# Fitting an antibody around an arginine on a DUF4183 protein

One arginine stands out at this site on a DUF4183 domain-containing protein from Bacillaceae. It sits on a loop, surrounded by the starting antibody's light chain, while the heavy chain covers neighbouring loops and strands.

Target: MNNNFCYCPPVPPTPPPPSNVLKAETSQYTAISDGVKTVYTNQDKVPEYSTSDILNPNDVSYINLFINGILQPATIYNVQPGSLQLLVDQSDIPRNGVPIILQFIKILSN

Starting antibody: VH: QVQLQQSRAELARPGASVKMSCKASGYISNGHNLQWVKQRPGQALEWIGYIIPVIGVAKNNQKFKDKATLTADKSSSTAYMQLSSLTSDDSAVYYCARLDDKHGYWGQGTTLTVSS VL: DIVLTQSPAILSVTPGDSVSLSCRASQSVRKSLHWYQQRSHESPRLLITYASQLGSGIPSRFSGNGSGTDFTLNINSVETEDFGMYFCQQDSRTPFTFGGGTKLEIK

In silico complex, binder last:
């Protein structure tokens, strides 16, 4: 009598291959221009329409700035933790009531 | 090129409510500040308020706080203004406008006539 | 509320004349003062933004100056299409307000 059969459980399904599309997390800081301000801080945040403060740029992959719904070139602003500075002349300050939206994108590793 | 298309003229009785629309089309549709302005014949323009449709933020002139309600439908790029408890003083042309640093896009206006 | 007072109320000119329109604010609006044209039965049209910046597509015969409380719109060599109403507007603080207008009419 040979009682030493190996139990061979069913082979589990092969896991799917890793995706070539990396996931990203996004967060948003929203403020509204007063027509004179060129520096925005966390105290300028519209909380109901923001998911974060102004994040440290070193903690995210890249940043987008939208003024009145238009994506801005990186050459016209500077971001530091808790601070957005618009590098514009007085005549190019967004008009009072214009939305200022910073989008922070963090690309995640596998 | 931005275009603002406003709803047709309205005729209403005192005490009623009306809701007029402003639909944006063109290159930039709903990520902007949209303003509403009243103009009675022979009188100055009056600012009613603005709305930012993509985030739903609105700011009203205190004078119109109980008169005008600003809303928006993000999916259709349409802003709305509802005027309530109408009186003859509400008879005017109402404009929507989209203002940026060097452009001034205005709708064609919606005429409201309130008569008994 | 910031009151904008425009003068004169009516300005009668011949085409080719150069004119200046005044807008005075009841308190400083800094440079947040804008000019609009409204021809008969038309919507307003932006002429000047931030006191002195020419609006998109606006002829160079229009210019503006001023800061604080005193502002001027200049029209060099008035053309026939320039007749109509002119309004100033401030957006320095809410509520945003408009001036009463200056009517530019043919003499």
């Amino acid at each position: 009598m040979n009682n030493n059969f190996c139990y061979c459980p069913p082979v589990p399904p092969t896991p799917p291959p890793p995706s070539n599309v990396l996931k990203a997390e996004t967060s948003q800081y929203t403020a509204i221009s007063d027509g004179v301000k060129t520096v925005y801080t966390n105290q300028d945040k519209v909380p109901e329409y923001s998911t974060s403060d102004i994040l440290n740029p070193n903690d995210v992959s890249y940043i987008n700035l939208f003024i009145n719904g238009i994506l801005q070139p990186a050459t016209i602003y500077n971001v530091q933790p808790g601070s957005l500075q618009l590098l514009v002349d007085q005549s190019d300050i967004p008009r009072n009531g214009v939305p200022i939206i910073l989008q922070f994108i963090k690309i995640l590793s596998n | 090129q931005v275009q603002l298309q406003q709803s047709r003229a309205e005729l209403a009785r005192p005490g009623a409510s009306v809701k007029m629309s402003c639909k944006a089309s063109g290159y930039i549709s709903n990520g902007h500040n949209l303003q509403w302005v009243k103009q009675r014949p022979g009188q100055a323009l009056e600012w009613i308020g603005y709305i930012i449709p993509v985030i739903g933020v609105a700011k009203n002139n205190q004078k119109f706080k109980d008169k005008a309600t600003l809303t928006a439908d993000k999916s259709s790029s349409t802003a709305y203004m509802q005027l309530s408890s109408l009186t003859s003083d509400d008879s005017a042309v109402y404009y929507c406008a989209r203002l940026d640093d060097k452009h001034g896009y205005w709708g064609q206006g919606t005429t409201l006539t309130v008569s008994s | 509320d910031i009151v904008l007072t425009q003068s004169p109320a009516i300005l009668s000119v011949t085409p080719g004349d150069s004119v200046s329109l005044s807008c005075r604010a009841s308190q400083s609006v800094r440079k947040s003062l804008h000019w609009y044209q409204q021809r008969s039965h038309e919507s307003p049209r932006l002429l000047i933004t931030y006191a002195s910046q020419l609006g998109s597509g606006i002829p160079s015969r229009f210019s503006g100056n001023g800061s604080g409380t005193d502002f001027t719109l200049n029209i060099n060599s008035v053309e026939t299409e320039d007749f109509g109403m002119y309004f100033c507007q401030q957006d320095s603080r809410t509520p945003f307000t408009f001036g009463g207008g200056t009517k530019l009419e043919i003499k």

Structures and outcomes here are all computed, with each binding change reflecting how a model rates the interface rather than a measurement. Numbering runs sequentially along each chain. Binder residues are marked heavy or light, and their contact partners belong to the target. Each step modifies the parent sequence, the best design so far.

## Heavy Asn30Thr, Asp100Glu; light Arg30Gly

Q: Heavy Asn30 has no steady contact, heavy Asp100 grazes target Asn68 and Arg95, and light Arg30 brushes Val36 and Gln90. What do these changes do?

A: Predicted affinity is about the same, so the parent stays. Heavy Glu100 remains peripheral, and neither position 30 holds a contact, which may explain the indifference.

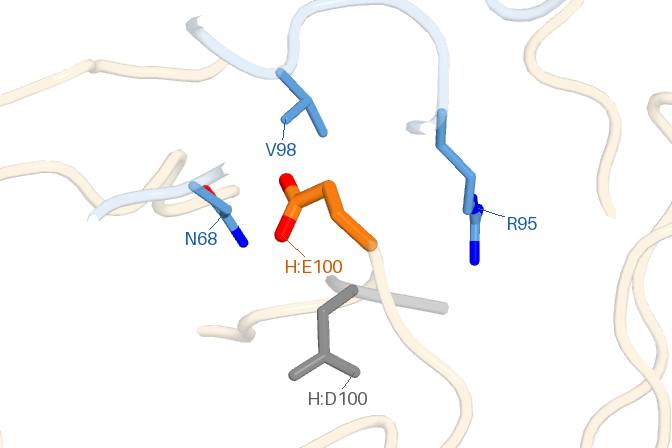
Heavy Asp100Glu near target Asn68, Arg95 and Val98, with old side chains gray, new ones orange and target residues blue. Each close-up shows one of several predicted models, with close polar atoms joined by dashes; the discussion ignores those that don't recur across predictions.

## Heavy Gly31Tyr, Asn33Gln, Ile52Leu

Q: Heavy Gly31 hydrogen-bonds to target Gly69, backbone to backbone. Heavy Asn33 bonds to Asn68 and Gly97, and heavy Ile52 rests against Ile32 and Pro99. How do the replacements fare?

A: The variant is predicted to bind much worse and is dropped. It cannot be placed reliably. Larger residues at heavy 31 and 33 may crowd a close backbone approach, though no change is tested alone.

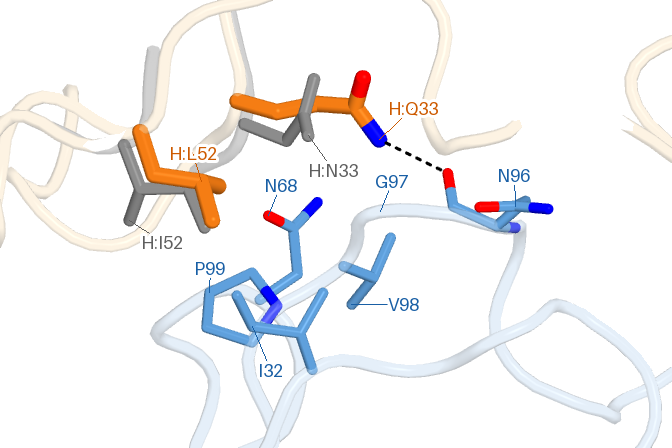
Heavy Asn33Gln and Ile52Leu near target Ile32, Asn68, Gly97 and Pro99.

## Light Tyr50Trp, Gln53Lys

Q: In CDR-L2, light Tyr50 lies against target Ser91, Ile93 and Arg95, bonding to the backbone from Ile93 to Arg95. Light Gln53 bonds to Ser91. What about tryptophan and lysine?

A: The pair outperforms in silico and becomes the parent. Light Trp50 extends the packing to Gly35, keeping only the Ile93 bond. Light Lys53 forms a salt bridge with Asp92, a charge pairing that plausibly contributes.

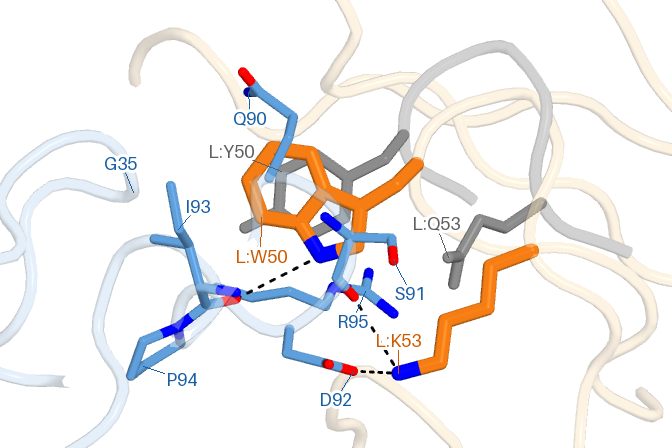
Light Tyr50Trp and Gln53Lys near target Gly35, Ser91, Asp92 and Arg95.

## Heavy Gly31Asn, Asn33His; light Ser92Asn

Q: Heavy Gly31 and Asn33 meet target Asn68, Gly69 and Gly97, while light Ser92's backbone bonds to Asn96. Do other polar residues suit?

A: Predicted affinity is far lower, and the parent stands. The docking is uncertain, but every change adds bulk where backbones approach closely, so crowding is possible.

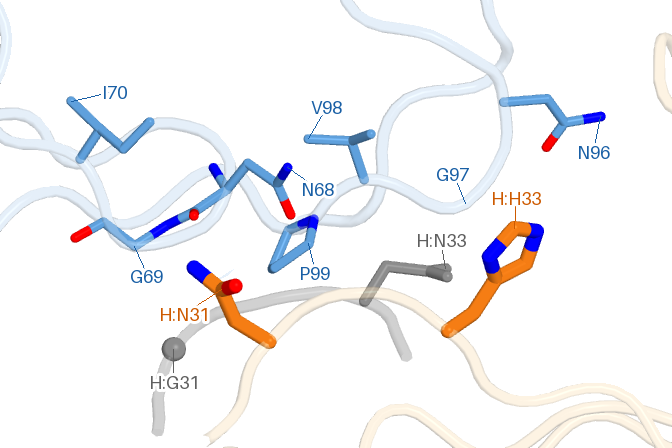
Heavy Asn33His and Gly31Asn near target Asn68, Gly69 and Gly97.

## Light Ser92His, Phe96Tyr

Q: Both CDR-L3 residues meet target Asn96, light Ser92 through its backbone and light Phe96 by packing. What follows from changing them?

A: This design is predicted to bind worse and is set aside. Both interactions survive, and light Tyr96 adds a bond to Asn96's backbone. The contacts don't explain the loss.

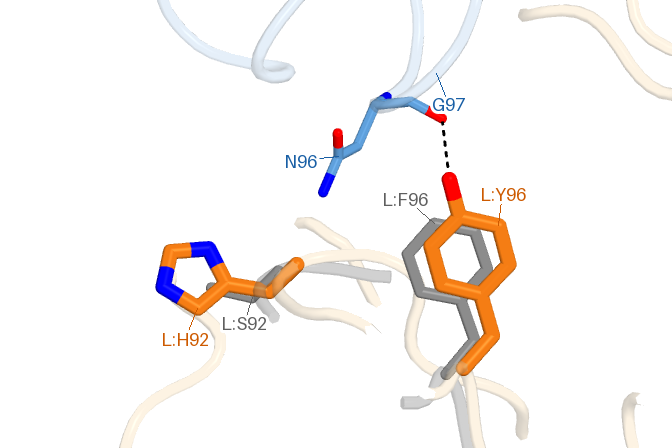
Light Phe96Tyr and Ser92His near target Asn96 and Gly97.

## Heavy Asp100Ser; light Phe96Arg

Q: Heavy Asp100's backbone now bonds to target Arg95, and light Phe96 leans on Asn96. How do serine and arginine compare?

A: They underperform badly in silico and are discarded. No dependable complex emerges. Removing a negative charge and adding a positive one near Arg95 could be unfavorable.

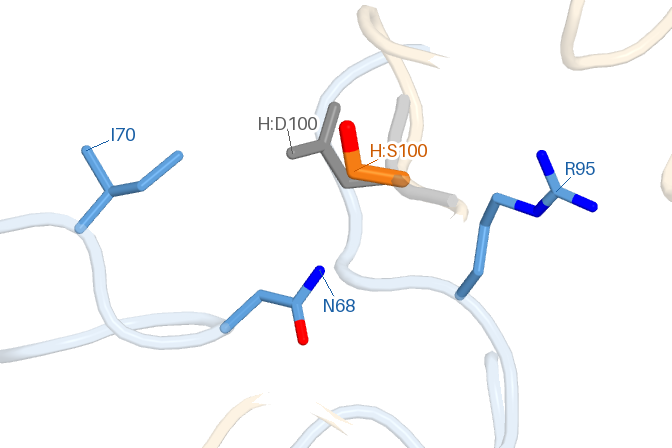
Heavy Asp100Ser overlaid on the parent's pose, near target Asn68, Ile70 and Arg95.

## Heavy Ile55Arg; light Trp50Tyr

Q: Heavy Ile55 nestles against target Thr30 and Tyr49, while light Trp50 covers Gly35, Ser91, Ile93 and Arg95. What happens here?

A: The combination is predicted to be very harmful, so the parent remains. Its binding mode is unclear. Light Tyr50 was accommodated in the starting design, casting suspicion on heavy Arg55, a long charged replacement for a compact hydrophobe.

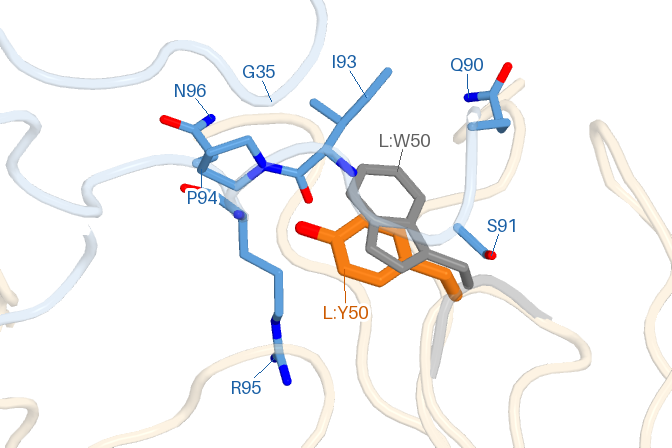
Light Trp50Tyr overlaid on the parent's pose, near target Gly35, Ser91, Ile93 and Arg95.

## Heavy Asn33Asp, Tyr50Phe, Asp101Asn

Q: Heavy Asn33 bonds to target Asn68 and Gly97, heavy Tyr50 sits against Gly97, and heavy Asp101 lies near the like-charged Asp92. What do these similarly sized substitutes do?

A: Predicted affinity falls steeply, and none is kept. There is no trustworthy structure to inspect. Aspartate lacks asparagine's side-chain hydrogen-bond donor, which heavy 33 may need for Gly97's backbone.

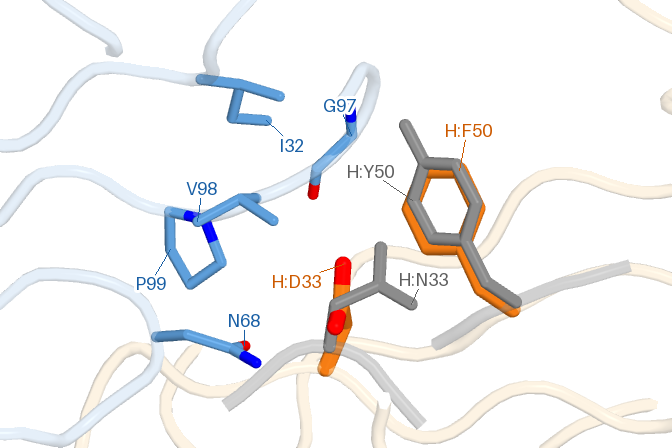
Heavy Asn33Asp and Tyr50Phe overlaid on the parent's pose, near target Asn68 and Gly97.

## Heavy His32Gly; light Trp50Tyr, Arg93Asn

Q: Heavy His32 contacts target Asn68, light Trp50 spans Gly35 and the Arg95 loop, and light Arg93 skims Asn96. How does this trio fare?

A: It is predicted to bind better, and all three carry forward. Light Tyr50 bonds to the backbones of Gly35, Ile93 and Pro94, while heavy Gly32 and light Asn93 make only glancing contact. Credit cannot be divided, but the tyrosine's return further implicates heavy Arg55 in the earlier loss.

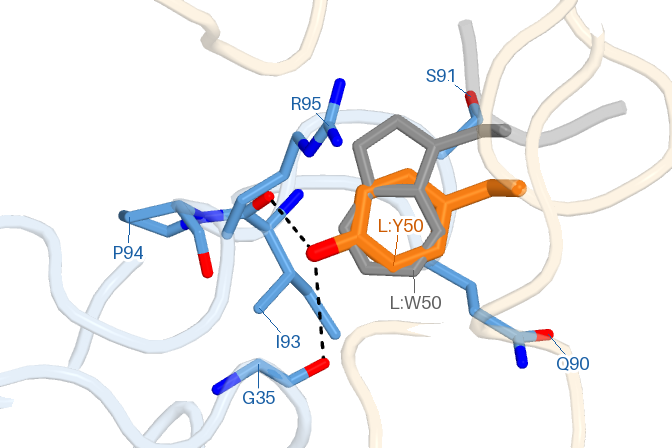
Light Trp50Tyr near target Gly35, Ile93, Pro94 and Arg95.

## Heavy Val57Leu, His103Gly

Q: Heavy Val57 touches target Ile32, whereas heavy His103 has no regular partner. What do leucine and glycine bring?

A: Predicted affinity is higher, making this the new parent. Heavy Leu57 settles against Tyr49, and heavy Ile52 lets go of Ile32. Leucine's reach may suit the aromatic ring, although heavy Gly103, still out of contact, could act indirectly.

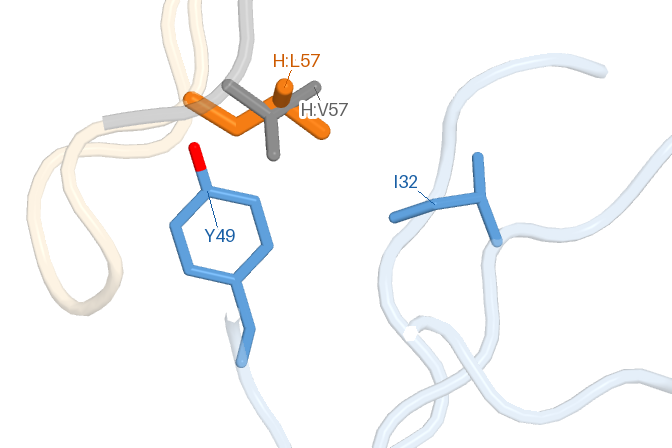
Heavy Val57Leu near target Ile32 and Tyr49.

## Heavy Ile55Asn; light Ser92Tyr

Q: Heavy Ile55 rests on target Tyr49, and light Ser92 bonds to Asn96. Are asparagine and tyrosine tolerated?

A: The variant is predicted to bind far worse and is rejected. Both positions keep their partners, but in CDR-H3, heavy Leu99 loses its packing on Gly97 and heavy Asp100 its bond to Arg95's backbone. The damage may therefore be indirect.

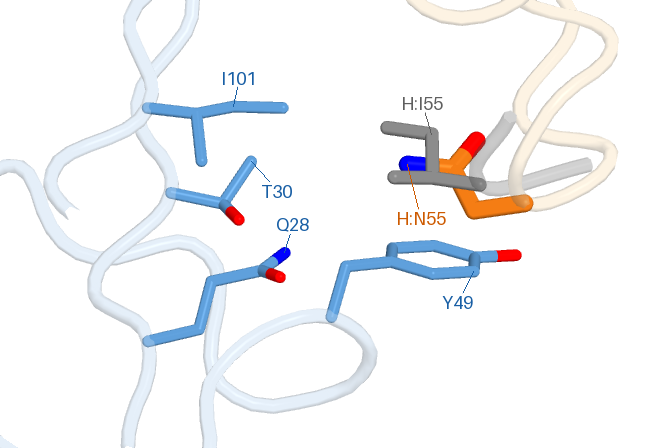
Heavy Ile55Asn near target Gln28, Thr30, Tyr49 and Ile101.

## Heavy Tyr50His; light Asn93His

Q: Heavy Tyr50 covers target Gly97, and light Asn93 just reaches Asn96. What if both become histidine?

A: The pair underperforms in silico, leaving the parent unchanged. Light His93 stays marginal, heavy His50 hardly meets Gly97, and heavy Leu99 loses its hold on Asn68 and Gly97. A smaller ring may leave this patch loosely filled.

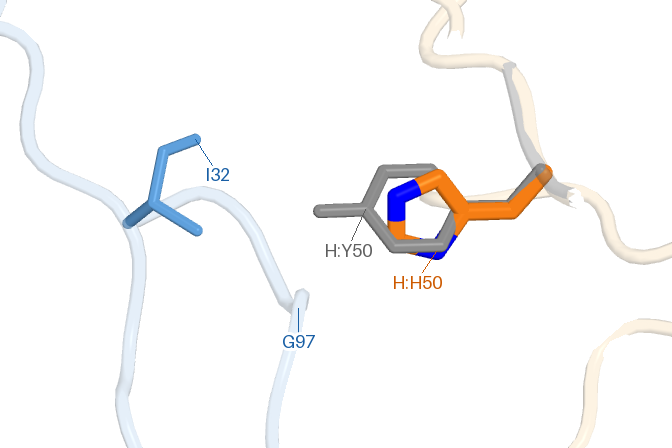
Heavy Tyr50His near target Ile32 and Gly97.

## Heavy Tyr50Leu, Leu57Asn

Q: In CDR-H2, heavy Tyr50 lies over target Gly97 and heavy Leu57 against Tyr49. How do these swaps compare?

A: They are predicted to be harmful and are not retained. Each new residue only brushes its partner, and heavy Leu99 again leaves Gly97. Heavy Ile52 regains Ile32, apparently without making up for the lost packing.

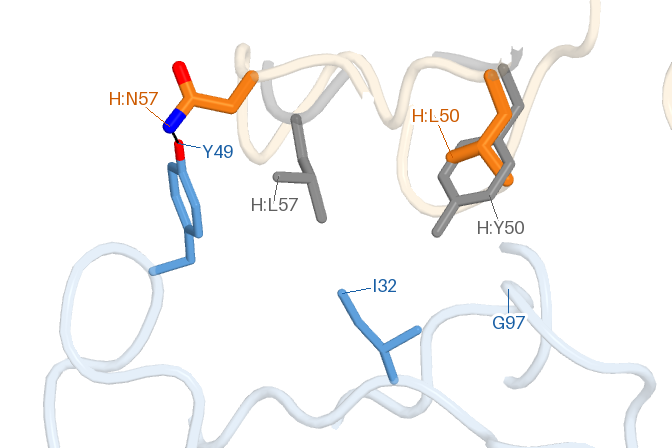
Heavy Leu57Asn and Tyr50Leu near target Ile32, Tyr49 and Gly97.

## Heavy Ile55Tyr, Asp100Gln; light Lys31Gly

Q: Heavy Ile55 contacts target Tyr49, and light Lys31 grazes Gln90. Heavy Asp100 now bonds to Arg95's backbone and presses on Arg95 and Val98. What results?

A: Predicted affinity is lower, so the parent holds. Heavy Tyr55 adds bonds to Gln28 and Thr30, heavy Gln100 bonds to Asn96's backbone instead, and light Gly31 loses contact. Heavy Leu99 trades Asn68 and Gly97 for Arg95, a rearrangement that may outweigh the additions.

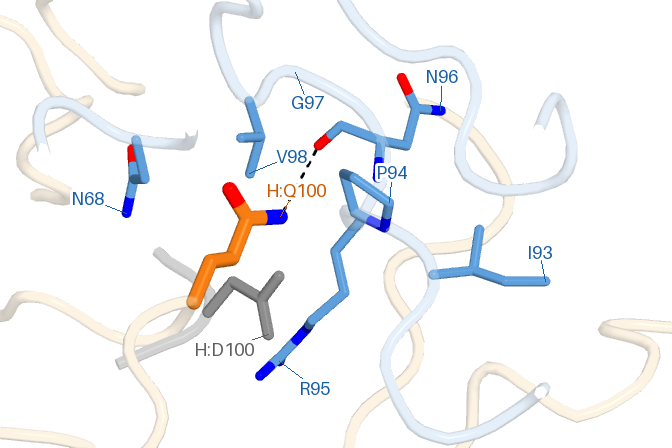
Heavy Asp100Gln near target Arg95, Asn96 and Val98.

## Heavy Asp100Asn; light Arg30Leu, Asp91Ile

Q: Heavy Asp100 holds target Arg95's backbone, light Asp91 forms a salt bridge with that arginine, and light Arg30 skims Val36. What do uncharged replacements do?

A: The design is predicted to bind much worse and goes no further. Its placement is unresolved. Isoleucine cannot form the salt bridge, and losing both acids probably leaves Arg95's charge poorly compensated.

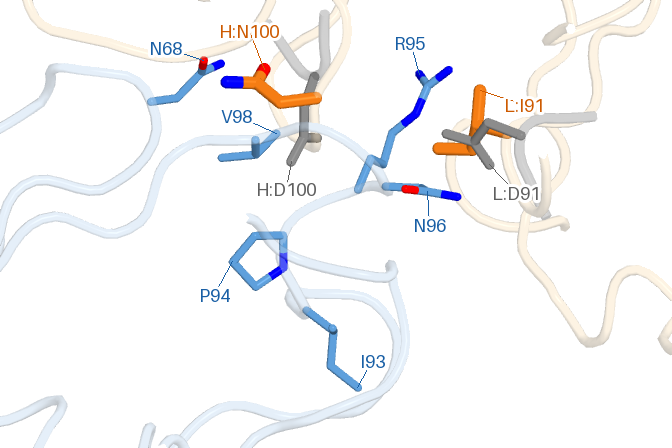
Heavy Asp100Asn and light Asp91Ile overlaid on the parent's pose, near target Arg95 and Asn96.

## Heavy Gly31Ala, Asp100Glu; light Lys53Gln

Q: Heavy Gly31 now only grazes target Asn68, Gly69 and Pro99, heavy Asp100 engages Arg95 and Val98, and light Lys53 pairs with Asp92. Do these modest changes matter?

A: Together they underperform in silico and are dropped. Heavy Ala31 stays peripheral, but light Gln53 loses the salt bridge and heavy Glu100 leaves Arg95 and Val98. Glutamate appeared harmless in the first step, perhaps because that position had little grip to lose.

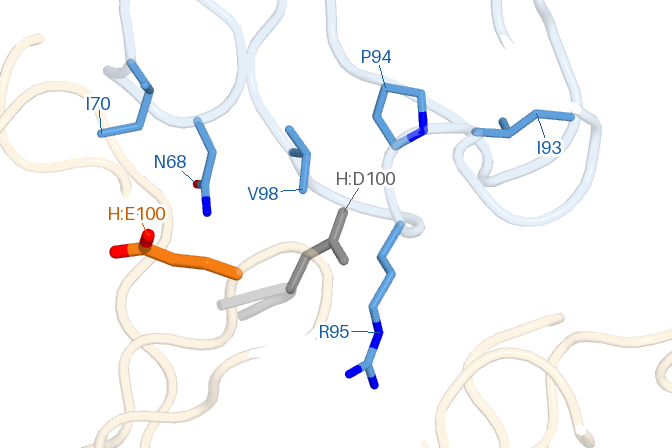
Heavy Asp100Glu near target Asn68, Ile70, Arg95 and Val98.

## The resulting design

The best design carries heavy His32Gly, Val57Leu and His103Gly with light Gln53Lys and Arg93Asn. It is predicted to bind far better than the start, with a confidently modelled interface.

Final antibody: VH: QVQLQQSRAELARPGASVKMSCKASGYISNGGNLQWVKQRPGQALEWIGYIIPVIGLAKNNQKFKDKATLTADKSSSTAYMQLSSLTSDDSAVYYCARLDDKGGYWGQGTTLTVSS VL: DIVLTQSPAILSVTPGDSVSLSCRASQSVRKSLHWYQQRSHESPRLLITYASKLGSGIPSRFSGNGSGTDFTLNINSVETEDFGMYFCQQDSNTPFTFGGGTKLEIK

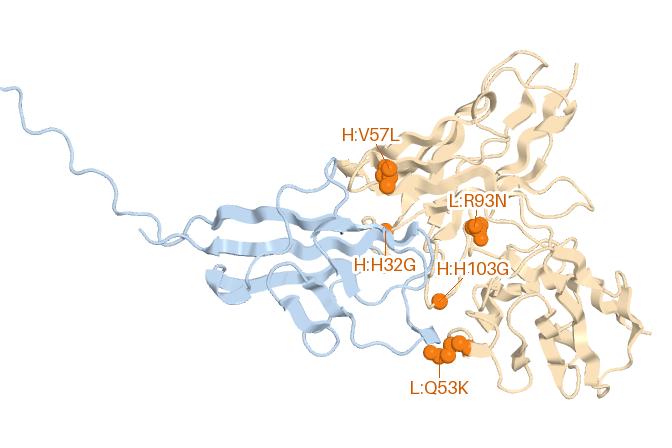
The final complex, with the target pale blue, the binder pale orange and changed side chains as orange spheres.

## What this target wants

The predictions favor enclosing target Arg95 with an acid at light 91, hydrogen-bonding partners in light His34, Tyr36 and Gln89, and a short acid at heavy 100. Light 50 suits an aromatic, tyrosine or tryptophan, and light Lys53 complements target Asp92. Beside target Asn96, they favor light Ser92 and Phe96.

Around target Asn68 and Gly97, the preferred arrangement has heavy Asn33 for hydrogen bonding and heavy Tyr50 and Leu99 for packing. Aliphatic residues at heavy 52, 55 and 57 suit target Pro99 and Tyr49.

Although changes were always tested in groups, the predictions discourage enlarging heavy 31 or light 92, replacing heavy Asn33 or Tyr50, making heavy 55 or 57 polar, and removing negative charge near target Arg95.